Mutations in a minibinder against a Nannocystis molybdopterin-dependent oxidoreductase

A binder at this site must pair with acidic and basic side chains, cover aromatic rings and satisfy exposed backbone groups, all on one patch of strands, loops and helix. The target is a molybdopterin-dependent oxidoreductase from Nannocystis sp., possibly a single domain of it. All structures and binding effects described here come from prediction rather than measurement.

Target sequence: MFVRRRPRHAALLAGLLACSLVGACAGDGPPARVELQLADGAHTLTREQLAELPELSVTYKDRNYTGVRLRDLLAAQRQELTALVATAVDGYSQELSIEAVARDDAMLAYAVDGGHLTAADGPLRLVVPSSPGLSVKQLVRLARP

Starting binder, 72 residues: MEERIKRRILRALRGLVRELEAAGAWVRVKFSRDPETGDMIVFVRVDTDTSDYYIVYRYRRGRLYFEYIVFA

Backbone model:
């Protein structure tokens, strides 16, 4: 049985309500951007800004994801390596130890198989092929603990 | 009180978790709160070799309600 995400916050989930009977709703998901809450404060990066950083491609569960390595993202923000909390649009969250953030395959993905991620996964997601349980769909925030 | 509620929820989900694990999945249960209502939100994270998804429940007034599934 397949049921789409049910909104709880009007402001947070308003964009997901339009497709109550569909597992994914194109065009109504979160915007293609991630909020970073780091030592120097909060700011947002768009997919286009992320794509300006060194590109990484990895295979994860039979798909080829493209994105930016987490440690390269932090370096580009002039931040020291740190533990993070990754949060999805529906409030799902995953703690990432400093060791997890430092992994060569820990990636903020903005593309899959040469195109945009599906609405169920994206538009952005965290992918960690060596530790699948750390992956986070529909990623909207990376924050210090 | 909150830990008692979590244990009650884990007990209620035990059959589902065991069935998924028997089918070869890696399963984890995570808890959160709905900031608007204060209801406990329960995520059942499921990973297989080729897919990952989670099943979402709401715990309200002593009962567990299925809400939705997020899968690829």
């Amino acid at each position: 049985m397949f049921v789409r995400r049910r909104p709880r916050h009007a402001a947070l989930l308003a964009g997901l309500l339009a497709c109550s009977l569909v597992g994914a709703c194109a065009g109504d998901g979160p915007p293609a951007r991630v909020e970073l809450q780091l030592a120097d404060g909060a700011h947002t990066l768009t997919r286009e800004q992320l794509a300006e950083l060194p590109e990484l491609s990895v295979t994860y569960k039979d798909r080829n994801y493209t994105g930016v390595r987490l440690r390269d993202l932090l370096a580009a923000q002039r931040q020291e390596l740190t533990a993070l909390v990754a949060t999805a649009v529906d409030g799902y969250s995953q703690e990432l130890s400093i060791e997890a953030v430092a992994r060569d395959d820990a990636m903020l993905a903005y593309a899959v198989d040469g195109g945009h991620l599906t609405a169920a996964d994206g538009p952005l997601r965290l992918v960690v092929p060596s530790s699948p349980g750390l992956s986070v769909k529909q990623l909207v925030r990376l924050a210090r603990p | 009180m909150e830990e008692r509620i979590k244990r009650r929820i884990l007990r209620a989900l035990r059959g589902l978790v065991r069935e998924l694990e028997a089918a070869g999945a890696w399963v984890r249960v995570k808890f959160s709160r709905d900031p608007e209502t204060g209801d406990m939100i329960v995520f059942v994270r499921v990973d297989t070799d080729t897919s990952d998804y989670y099943i979402v429940y709401r715990y309200r007034r002593g009962r567990l309600y299925f809400e939705y599934i997020v899968f690829a």

Each mutant is made from the best design so far and compared with it. Mutated residues belong to the binder, and the residues they contact belong to the target.

The first mutant changes aspartate 52 to glutamine, tyrosine 68 to aspartate and phenylalanine 71 to tryptophan. Asp52, on strand 3, forms salt bridges with Arg125 and Lys137 and hydrogen bonds with Tyr60 and, through its backbone, Lys137. Tyr68 hydrogen-bonds to Asp90, and Phe71 grazes Ala120. Predicted binding is greatly reduced, with no reliable pose. Neutralizing an acid beside two bases and adding one near Asp90 could both contribute.

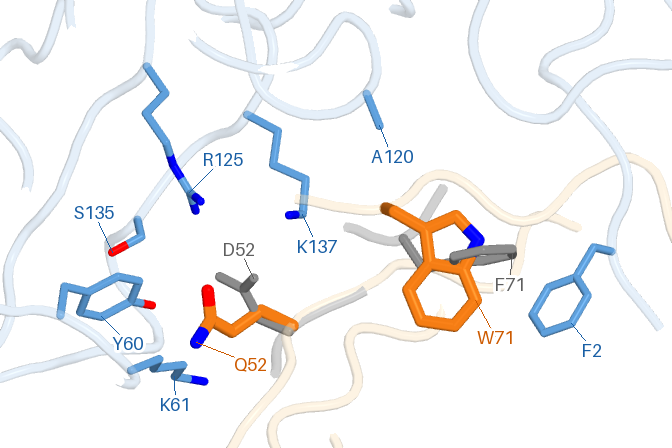
Aspartate 52 to glutamine and phenylalanine 71 to tryptophan, overlaid on the earlier pose near target Tyr60, Ala120, Arg125 and Lys137, with old side chains gray, new ones orange and target residues blue. Here and below, any dashes link polar atoms that lie close in one sampled model; the text goes by what most predictions agree on, which may be fewer bonds.

Arginine 45 to lysine is combined with glutamate 67 to leucine and phenylalanine 71 to tyrosine. Arg45, on strand 2, hydrogen-bonds to Tyr92 and the backbone of Pro132 and Ser135, and lies against Gly133. Glu67 has no persistent contact, and Phe71 only brushes Ala120. The mutant is inferior by the score, and its placement is uncertain. Lysine keeps the charge but probably cannot reach as many acceptors as a guanidinium group.

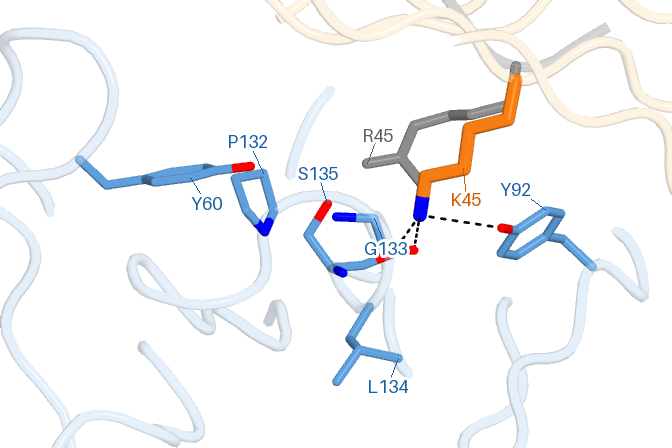
Arginine 45 to lysine, with target Tyr92, Pro132, Gly133 and Ser135.

Two loop mutations follow, proline 35 to glutamine and alanine 72 to isoleucine. Pro35 makes no steady contact, while Ala72 lightly touches Arg63, Ala120, Asp121 and Lys137. Predicted binding is sharply reduced and no dependable complex emerges. Such sparse contacts explain little, though a looser loop or crowding at the terminus is possible.

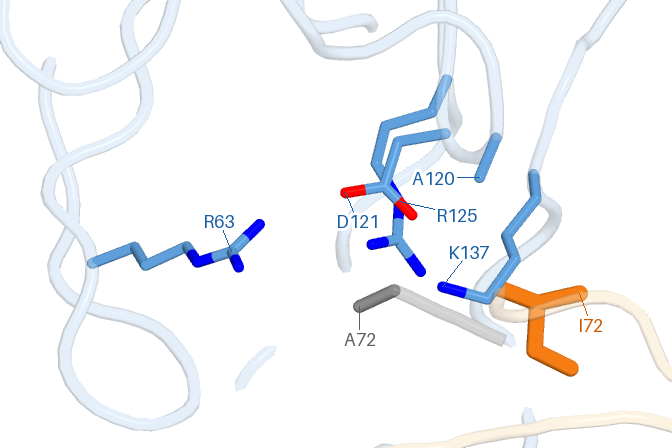
Alanine 72 to isoleucine, overlaid on the earlier pose near target Arg63, Ala120, Asp121 and Lys137.

The next mutant carries glutamate 36 to tyrosine in a loop, with glutamate 67 to arginine and isoleucine 69 to glycine on strand 4. None of the old residues contacts the target steadily. Predicted binding is improved, and all three mutations are carried forward. In a shifted pose, Arg67 skims Arg4, Gly69 skims Ala18 and Tyr36 remains free. Binder Arg45 loses its packing on Gly133, and binder Ser51 its backbone bond to Lys61. These contacts do not account for the gain.

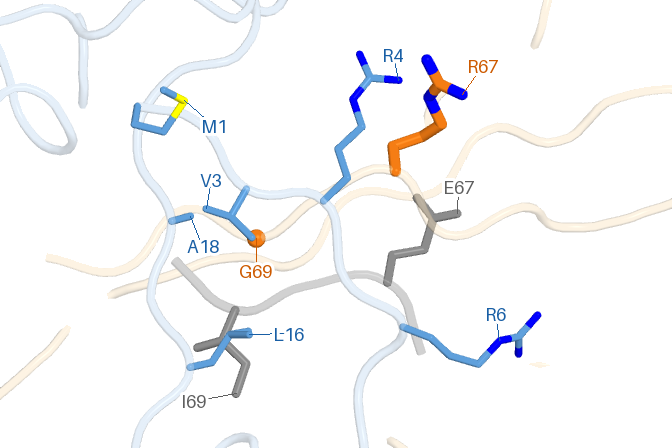
Isoleucine 69 to glycine and glutamate 67 to arginine, with target Arg4 and Ala18.

Arginine 45 to leucine is paired with tyrosine 54 to phenylalanine. Arg45 bonds to Tyr92, Pro132 and Ser135; Tyr54, on strand 3, hydrogen-bonds to Asp90 and rests on it and Tyr92. The mutant is far inferior by the score and lacks a credible pose. Both replacements remove hydrogen-bond donors, which may leave the target's oxygens without partners.

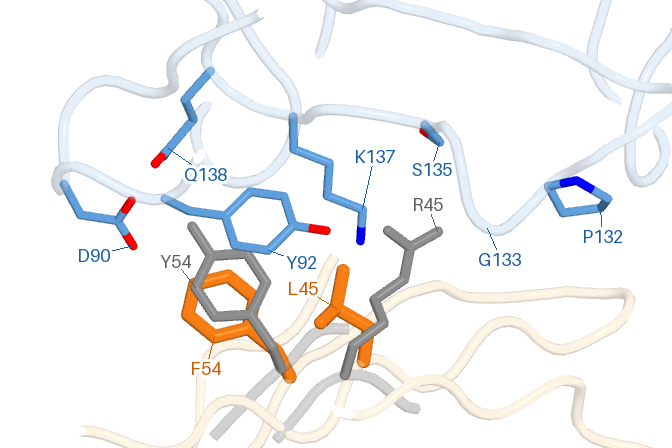
Arginine 45 to leucine and tyrosine 54 to phenylalanine, with target Asp90, Tyr92, Pro132 and Ser135.

Glutamate 19 to phenylalanine comes with aspartate 52 to glutamine. Glu19, in the helix, touches and hydrogen-bonds to His9. Asp52 retains its bonds and now also leans on Tyr60 and Lys61, with the like-charged Asp121 nearby. Predicted binding is heavily reduced, and the binder cannot be placed with confidence. A second loss with Gln52 suggests that the salt bridges outweigh any repulsion from Asp121, although neither mutant isolates it.

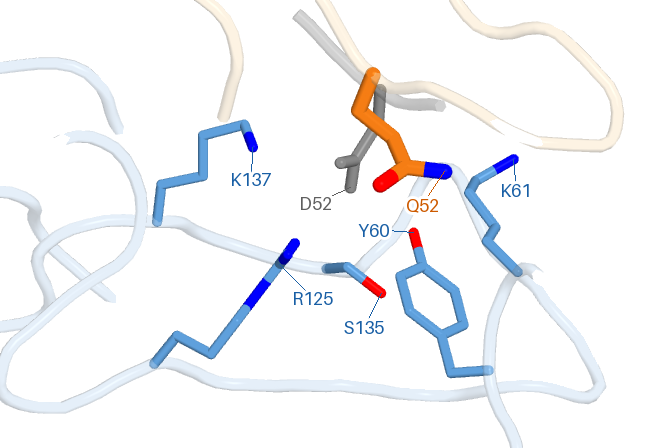
Aspartate 52 to glutamine, overlaid on the earlier pose near target Tyr60, Lys61, Arg125 and Lys137.

Another mutant changes lysine 30 to valine, tyrosine 57 to aspartate and tyrosine 68 to phenylalanine. Lys30, on strand 1, lies on Tyr92 and hydrogen-bonds to Gln94 and the Ser93 backbone. Tyr57 grazes Pro7, and Tyr68 bonds to Asp90. Predicted binding is reduced. Val30 keeps only the Tyr92 packing, while Asp57 and Phe68 have no lasting contacts. As the pose moves, binder Arg45 regains Gly133 but approaches the positive Arg125, and binder Asp52 and Tyr54 lose some packing. The missing hydrogen bonds are a likely cause.

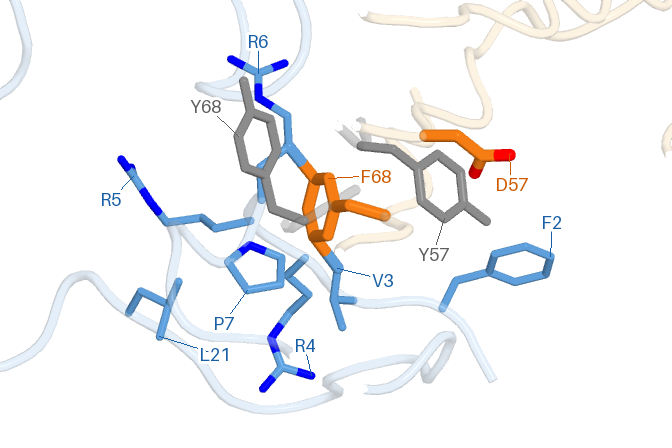
Tyrosine 68 to phenylalanine and tyrosine 57 to aspartate, with target residues Phe2 to Pro7 and Leu21.

Leucine 16 to phenylalanine accompanies arginine 45 to glutamine. Helical Leu16 has no regular target contact, whereas Arg45 links Tyr92, Pro132 and Ser135. By the score the mutant is much inferior, and no trustworthy pose results. Glutamine can donate hydrogen bonds but is shorter and neutral, so polarity alone may not suffice. Phe16 could also disturb the fold.

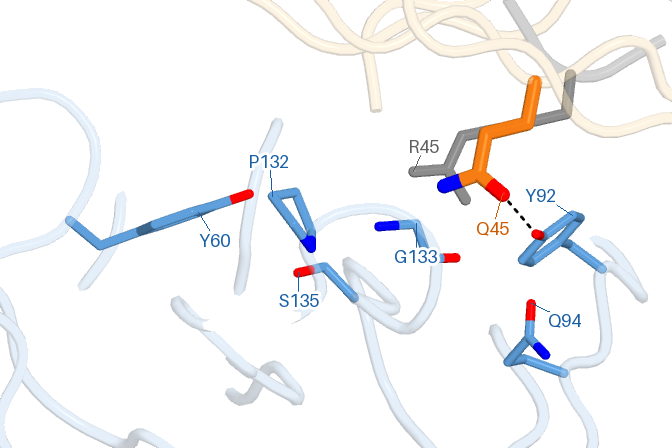
Arginine 45 to glutamine, with target Tyr92, Pro132, Gly133 and Ser135.

Tyrosine 36 to glutamate, a reversion, is joined by tyrosine 54 to arginine. Tyr36 has no stable contact; Tyr54 bonds to Asp90 and packs against it and Tyr92. The mutant is superior by the score and becomes the best design so far. Arg54 forms a salt bridge with Asp90, still covers Tyr92 and hydrogen-bonds to the Lys137 backbone. The pose adjusts, adding packing between binder Arg45 and Tyr92 and restoring the bond from binder Ser51 to Lys61. Since Glu36 makes no steady contact, the new charge pair is the likelier explanation, though it is not tested alone.

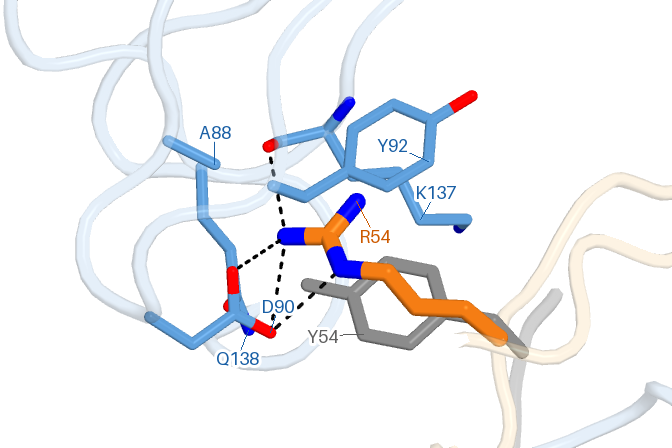
Tyrosine 54 to arginine, with target Asp90, Tyr92 and Lys137.

Next come arginine 45 to isoleucine and tyrosine 57 to tryptophan. Arg45 adds packing on Tyr92 and Gly133 to its hydrogen bonds, and Tyr57 rests on Val3. Predicted binding is greatly reduced. In an altered pose, Ile45 keeps only the Tyr92 packing, Trp57 just reaches Leu17, and binder Ser51 releases Lys61. Hydrophobic contact apparently cannot replace the arginine's bonding network.

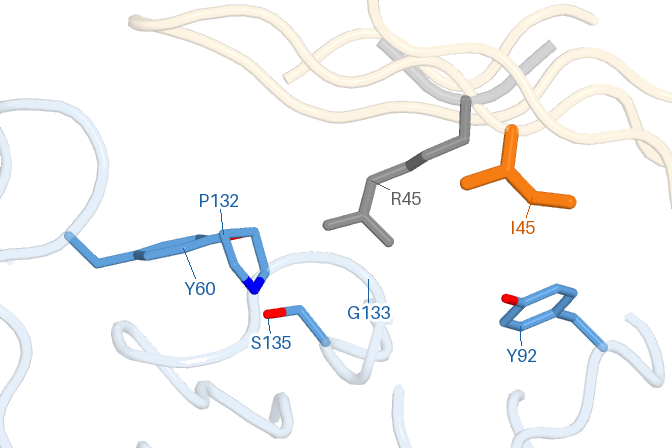
Arginine 45 to isoleucine, with target Tyr92, Pro132, Gly133 and Ser135.

Threonine 50 to glutamine and tyrosine 53 to isoleucine flank binder Asp52. Thr50 brushes Lys61 and Asp62, and Tyr53 brushes Leu13 and Lys137. The mutant is far inferior by the score. Gln50 additionally grazes Arg63, and Ile53 grazes only Lys137. With the binder displaced, its Arg45 gives up packing on Tyr92 and bonds to the Gly133 backbone, while its Asp52 packs on Lys137 in place of Tyr60. These exchanges do not clearly explain so large a loss.

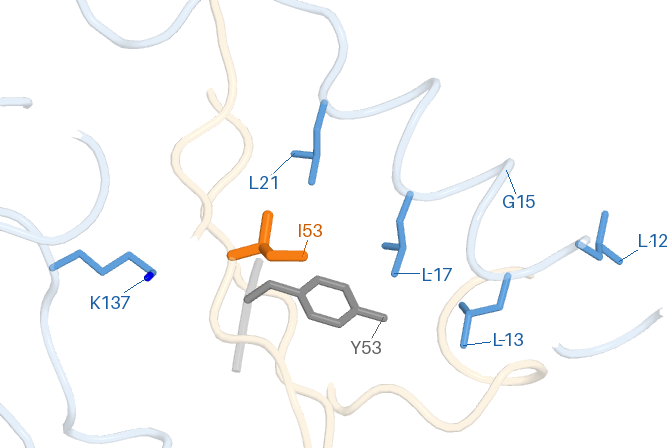
Tyrosine 53 to isoleucine, with target Leu13, Leu17 and Lys137.

Arginine 54 to alanine is made together with tyrosine 59 to glutamate. Arg54 engages Asp90, Tyr92 and Lys137, while Tyr59 has no consistent partner. Predicted binding is severely reduced, with no reliable placement. A methyl group can neither pair with Asp90 nor reach the Lys137 backbone, a plausible cause, though Glu59 may also destabilize strand 3.

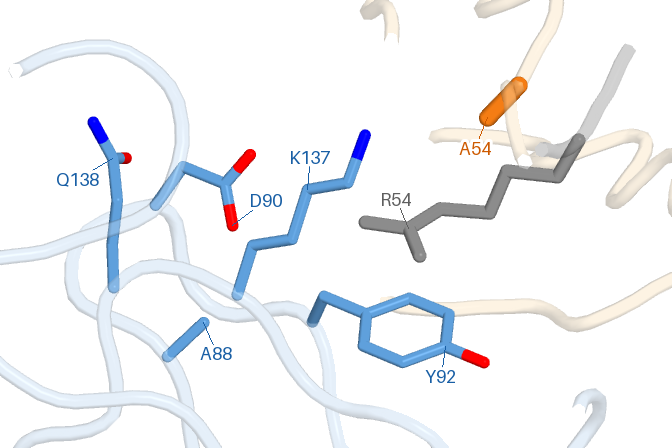
Arginine 54 to alanine, with target Asp90, Tyr92 and Lys137.

The following mutant has leucine 20 to aspartate and phenylalanine 71 to histidine. Both old residues meet the target's hydrophobic N-terminal stretch, Leu20 at Leu13 and Phe71 at Cys19. It is much inferior by the score, and its pose is unresolved. Losing nonpolar contact may matter, and aspartate is also poor at sustaining a helix.

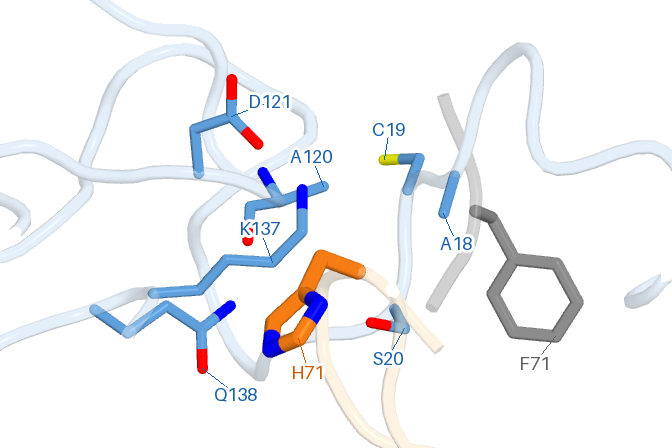
Phenylalanine 71 to histidine, overlaid on the earlier pose near target Cys19 and Ala120.

Lysine 30 to methionine is coupled with phenylalanine 43 to lysine. Lys30 contacts Tyr92, Ser93 and Gln94, and Phe43, on strand 2, covers Asp90, Gly91 and Tyr92. Predicted binding is strongly reduced, leaving no convincing complex. Methionine lacks the hydrogen-bonding amine, and lysine probably covers the surface around Gly91 less well than a flat ring.

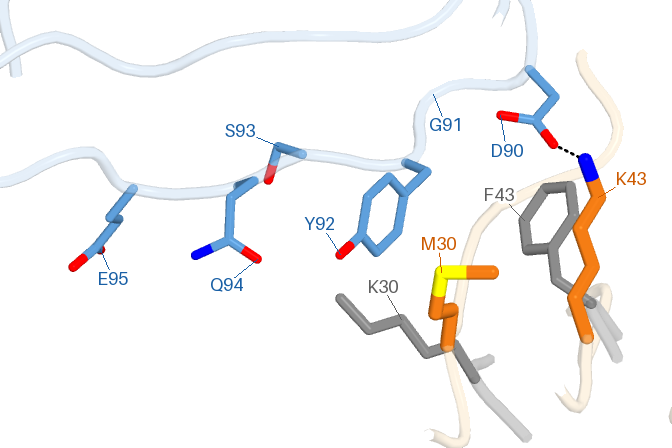
Lysine 30 to methionine and phenylalanine 43 to lysine, with target residues Asp90 to Gln94.

Glycine 69 to isoleucine, another reversion, is combined with phenylalanine 71 to tyrosine. Gly69 has no steady contact, and Phe71 sits against Cys19. Predicted binding is improved, and both mutations are kept. Ile69 stays clear of the target and Tyr71 only grazes Ala120, but a shift in pose brings binder Val70 onto Gln138. Isoleucine may steady strand 4, though the earlier gain with Gly69 leaves this uncertain. The earlier loss with Tyr71 may thus reflect its companion mutations.

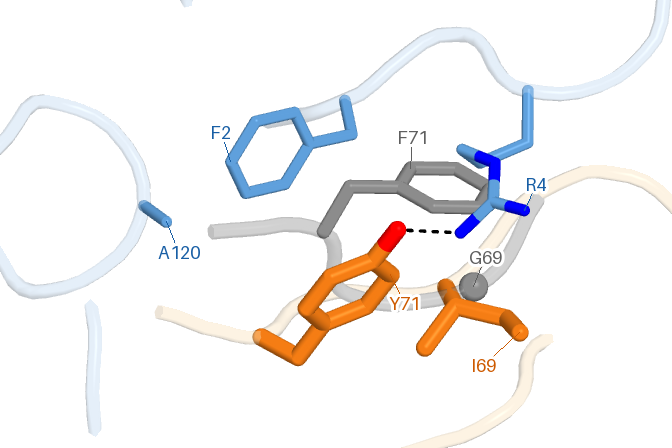
Phenylalanine 71 to tyrosine and glycine 69 to isoleucine, with the old binder overlaid on the new pose near target Phe2, Arg4 and Ala120.

Phenylalanine 43 to histidine is tested with threonine 50 to glutamine. Phe43 spans Asp90, Gly91 and Tyr92, while Thr50 lightly meets Lys61 and Asp62. The mutant is far inferior by the score. Gln50 gains a hydrogen bond to Asp62, but His43 retains only Tyr92. The pose changes, costing binder Asp52 its packing on Tyr60 and Lys61 and binder Arg54 its bond to Lys137. The smaller, polar ring may seat poorly, although Gln50 has now appeared in two large losses.

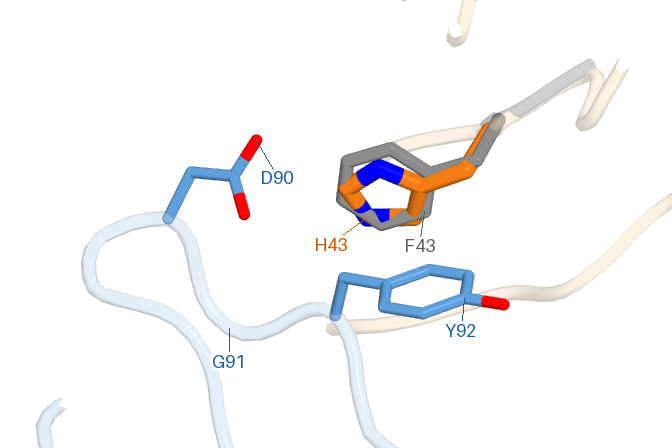
Phenylalanine 43 to histidine, with target Asp90, Gly91 and Tyr92.

A further mutant changes phenylalanine 43 to leucine and threonine 48 to aspartate. Phe43 covers the Gly91 surface, and the Thr48 backbone hydrogen-bonds to Lys61. Predicted binding is greatly reduced, and no pose is dependable. Leucine is hydrophobic but lacks a flat face, and aspartate may unsettle the end of strand 2.

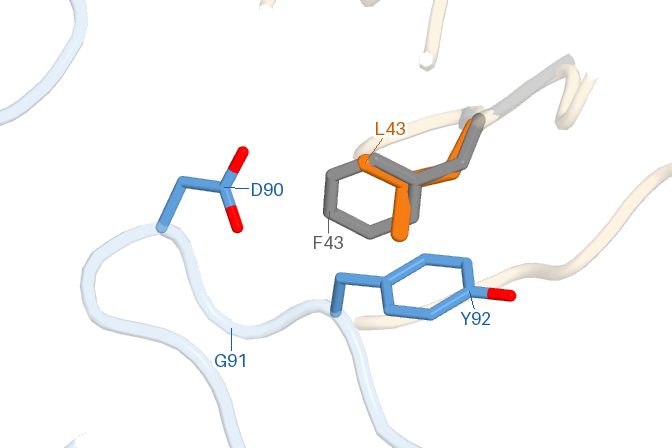
Phenylalanine 43 to leucine, overlaid on the earlier pose near target Asp90, Gly91 and Tyr92.

Arginine 45 to aspartate is introduced with tyrosine 68 to valine and alanine 72 to isoleucine. Arg45 holds its network around Tyr92 and Pro132. Tyr68 now merely brushes Asp90, as Ala72 does Arg63, Ala120 and Lys137. By the score the mutant is far inferior, again without a reliable pose. A short carboxylate cannot donate to backbone carbonyls, a likely reason, though Ile72 also featured in an earlier loss.

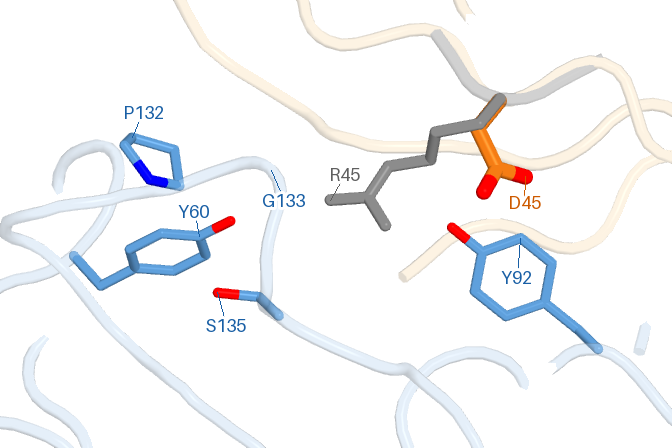
Arginine 45 to aspartate, overlaid on the earlier pose near target Tyr92, Pro132, Gly133 and Ser135.

The best design overall differs from the start by tyrosine 54 to arginine, glutamate 67 to arginine and phenylalanine 71 to tyrosine. Its predicted binding is greatly improved over the start, and its interface is modelled with confidence.

Final binder: MEERIKRRILRALRGLVRELEAAGAWVRVKFSRDPETGDMIVFVRVDTDTSDYRIVYRYRRGRLYFRYIVYA

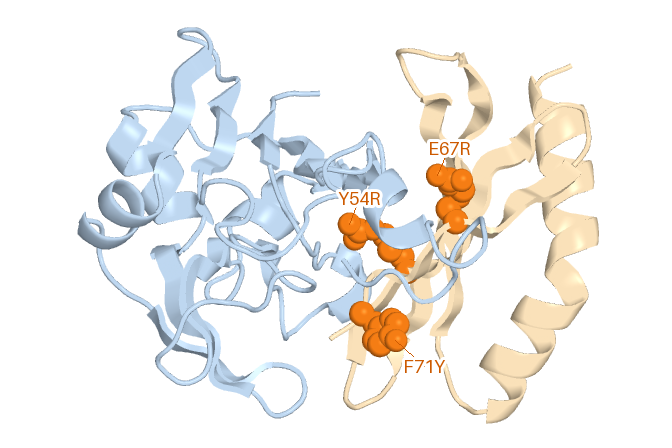
The whole final complex, with the target pale blue, the binder pale orange and side chains that differ from the start as orange spheres.

Because mutations are always made in groups, the preferences at single positions are inferences. The predictions favor a binder sheet with charges matched to the target's: aspartate at 52 for Arg125 and Lys137, and arginine at 54 for Asp90. They favor arginine at 45, reaching Tyr92 and the backbone of Pro132 and Ser135, phenylalanine at 43 over Asp90 to Tyr92, and a long hydrogen-bond donor such as lysine at 30 for Ser93 and Gln94. Binder Asp47 and the backbones of binder Thr48 and Ser51 hold target Lys61, while binder Trp26 rests on Gly133 and binder Val70 on Lys137 and Gln138. The predictions argue against replacing Arg45, even with lysine, neutralizing Asp52, truncating Arg54 or exchanging Phe43 for a polar or aliphatic residue. Glutamine at 50 and isoleucine at 72 also appear only in mutants with much weaker predicted binding.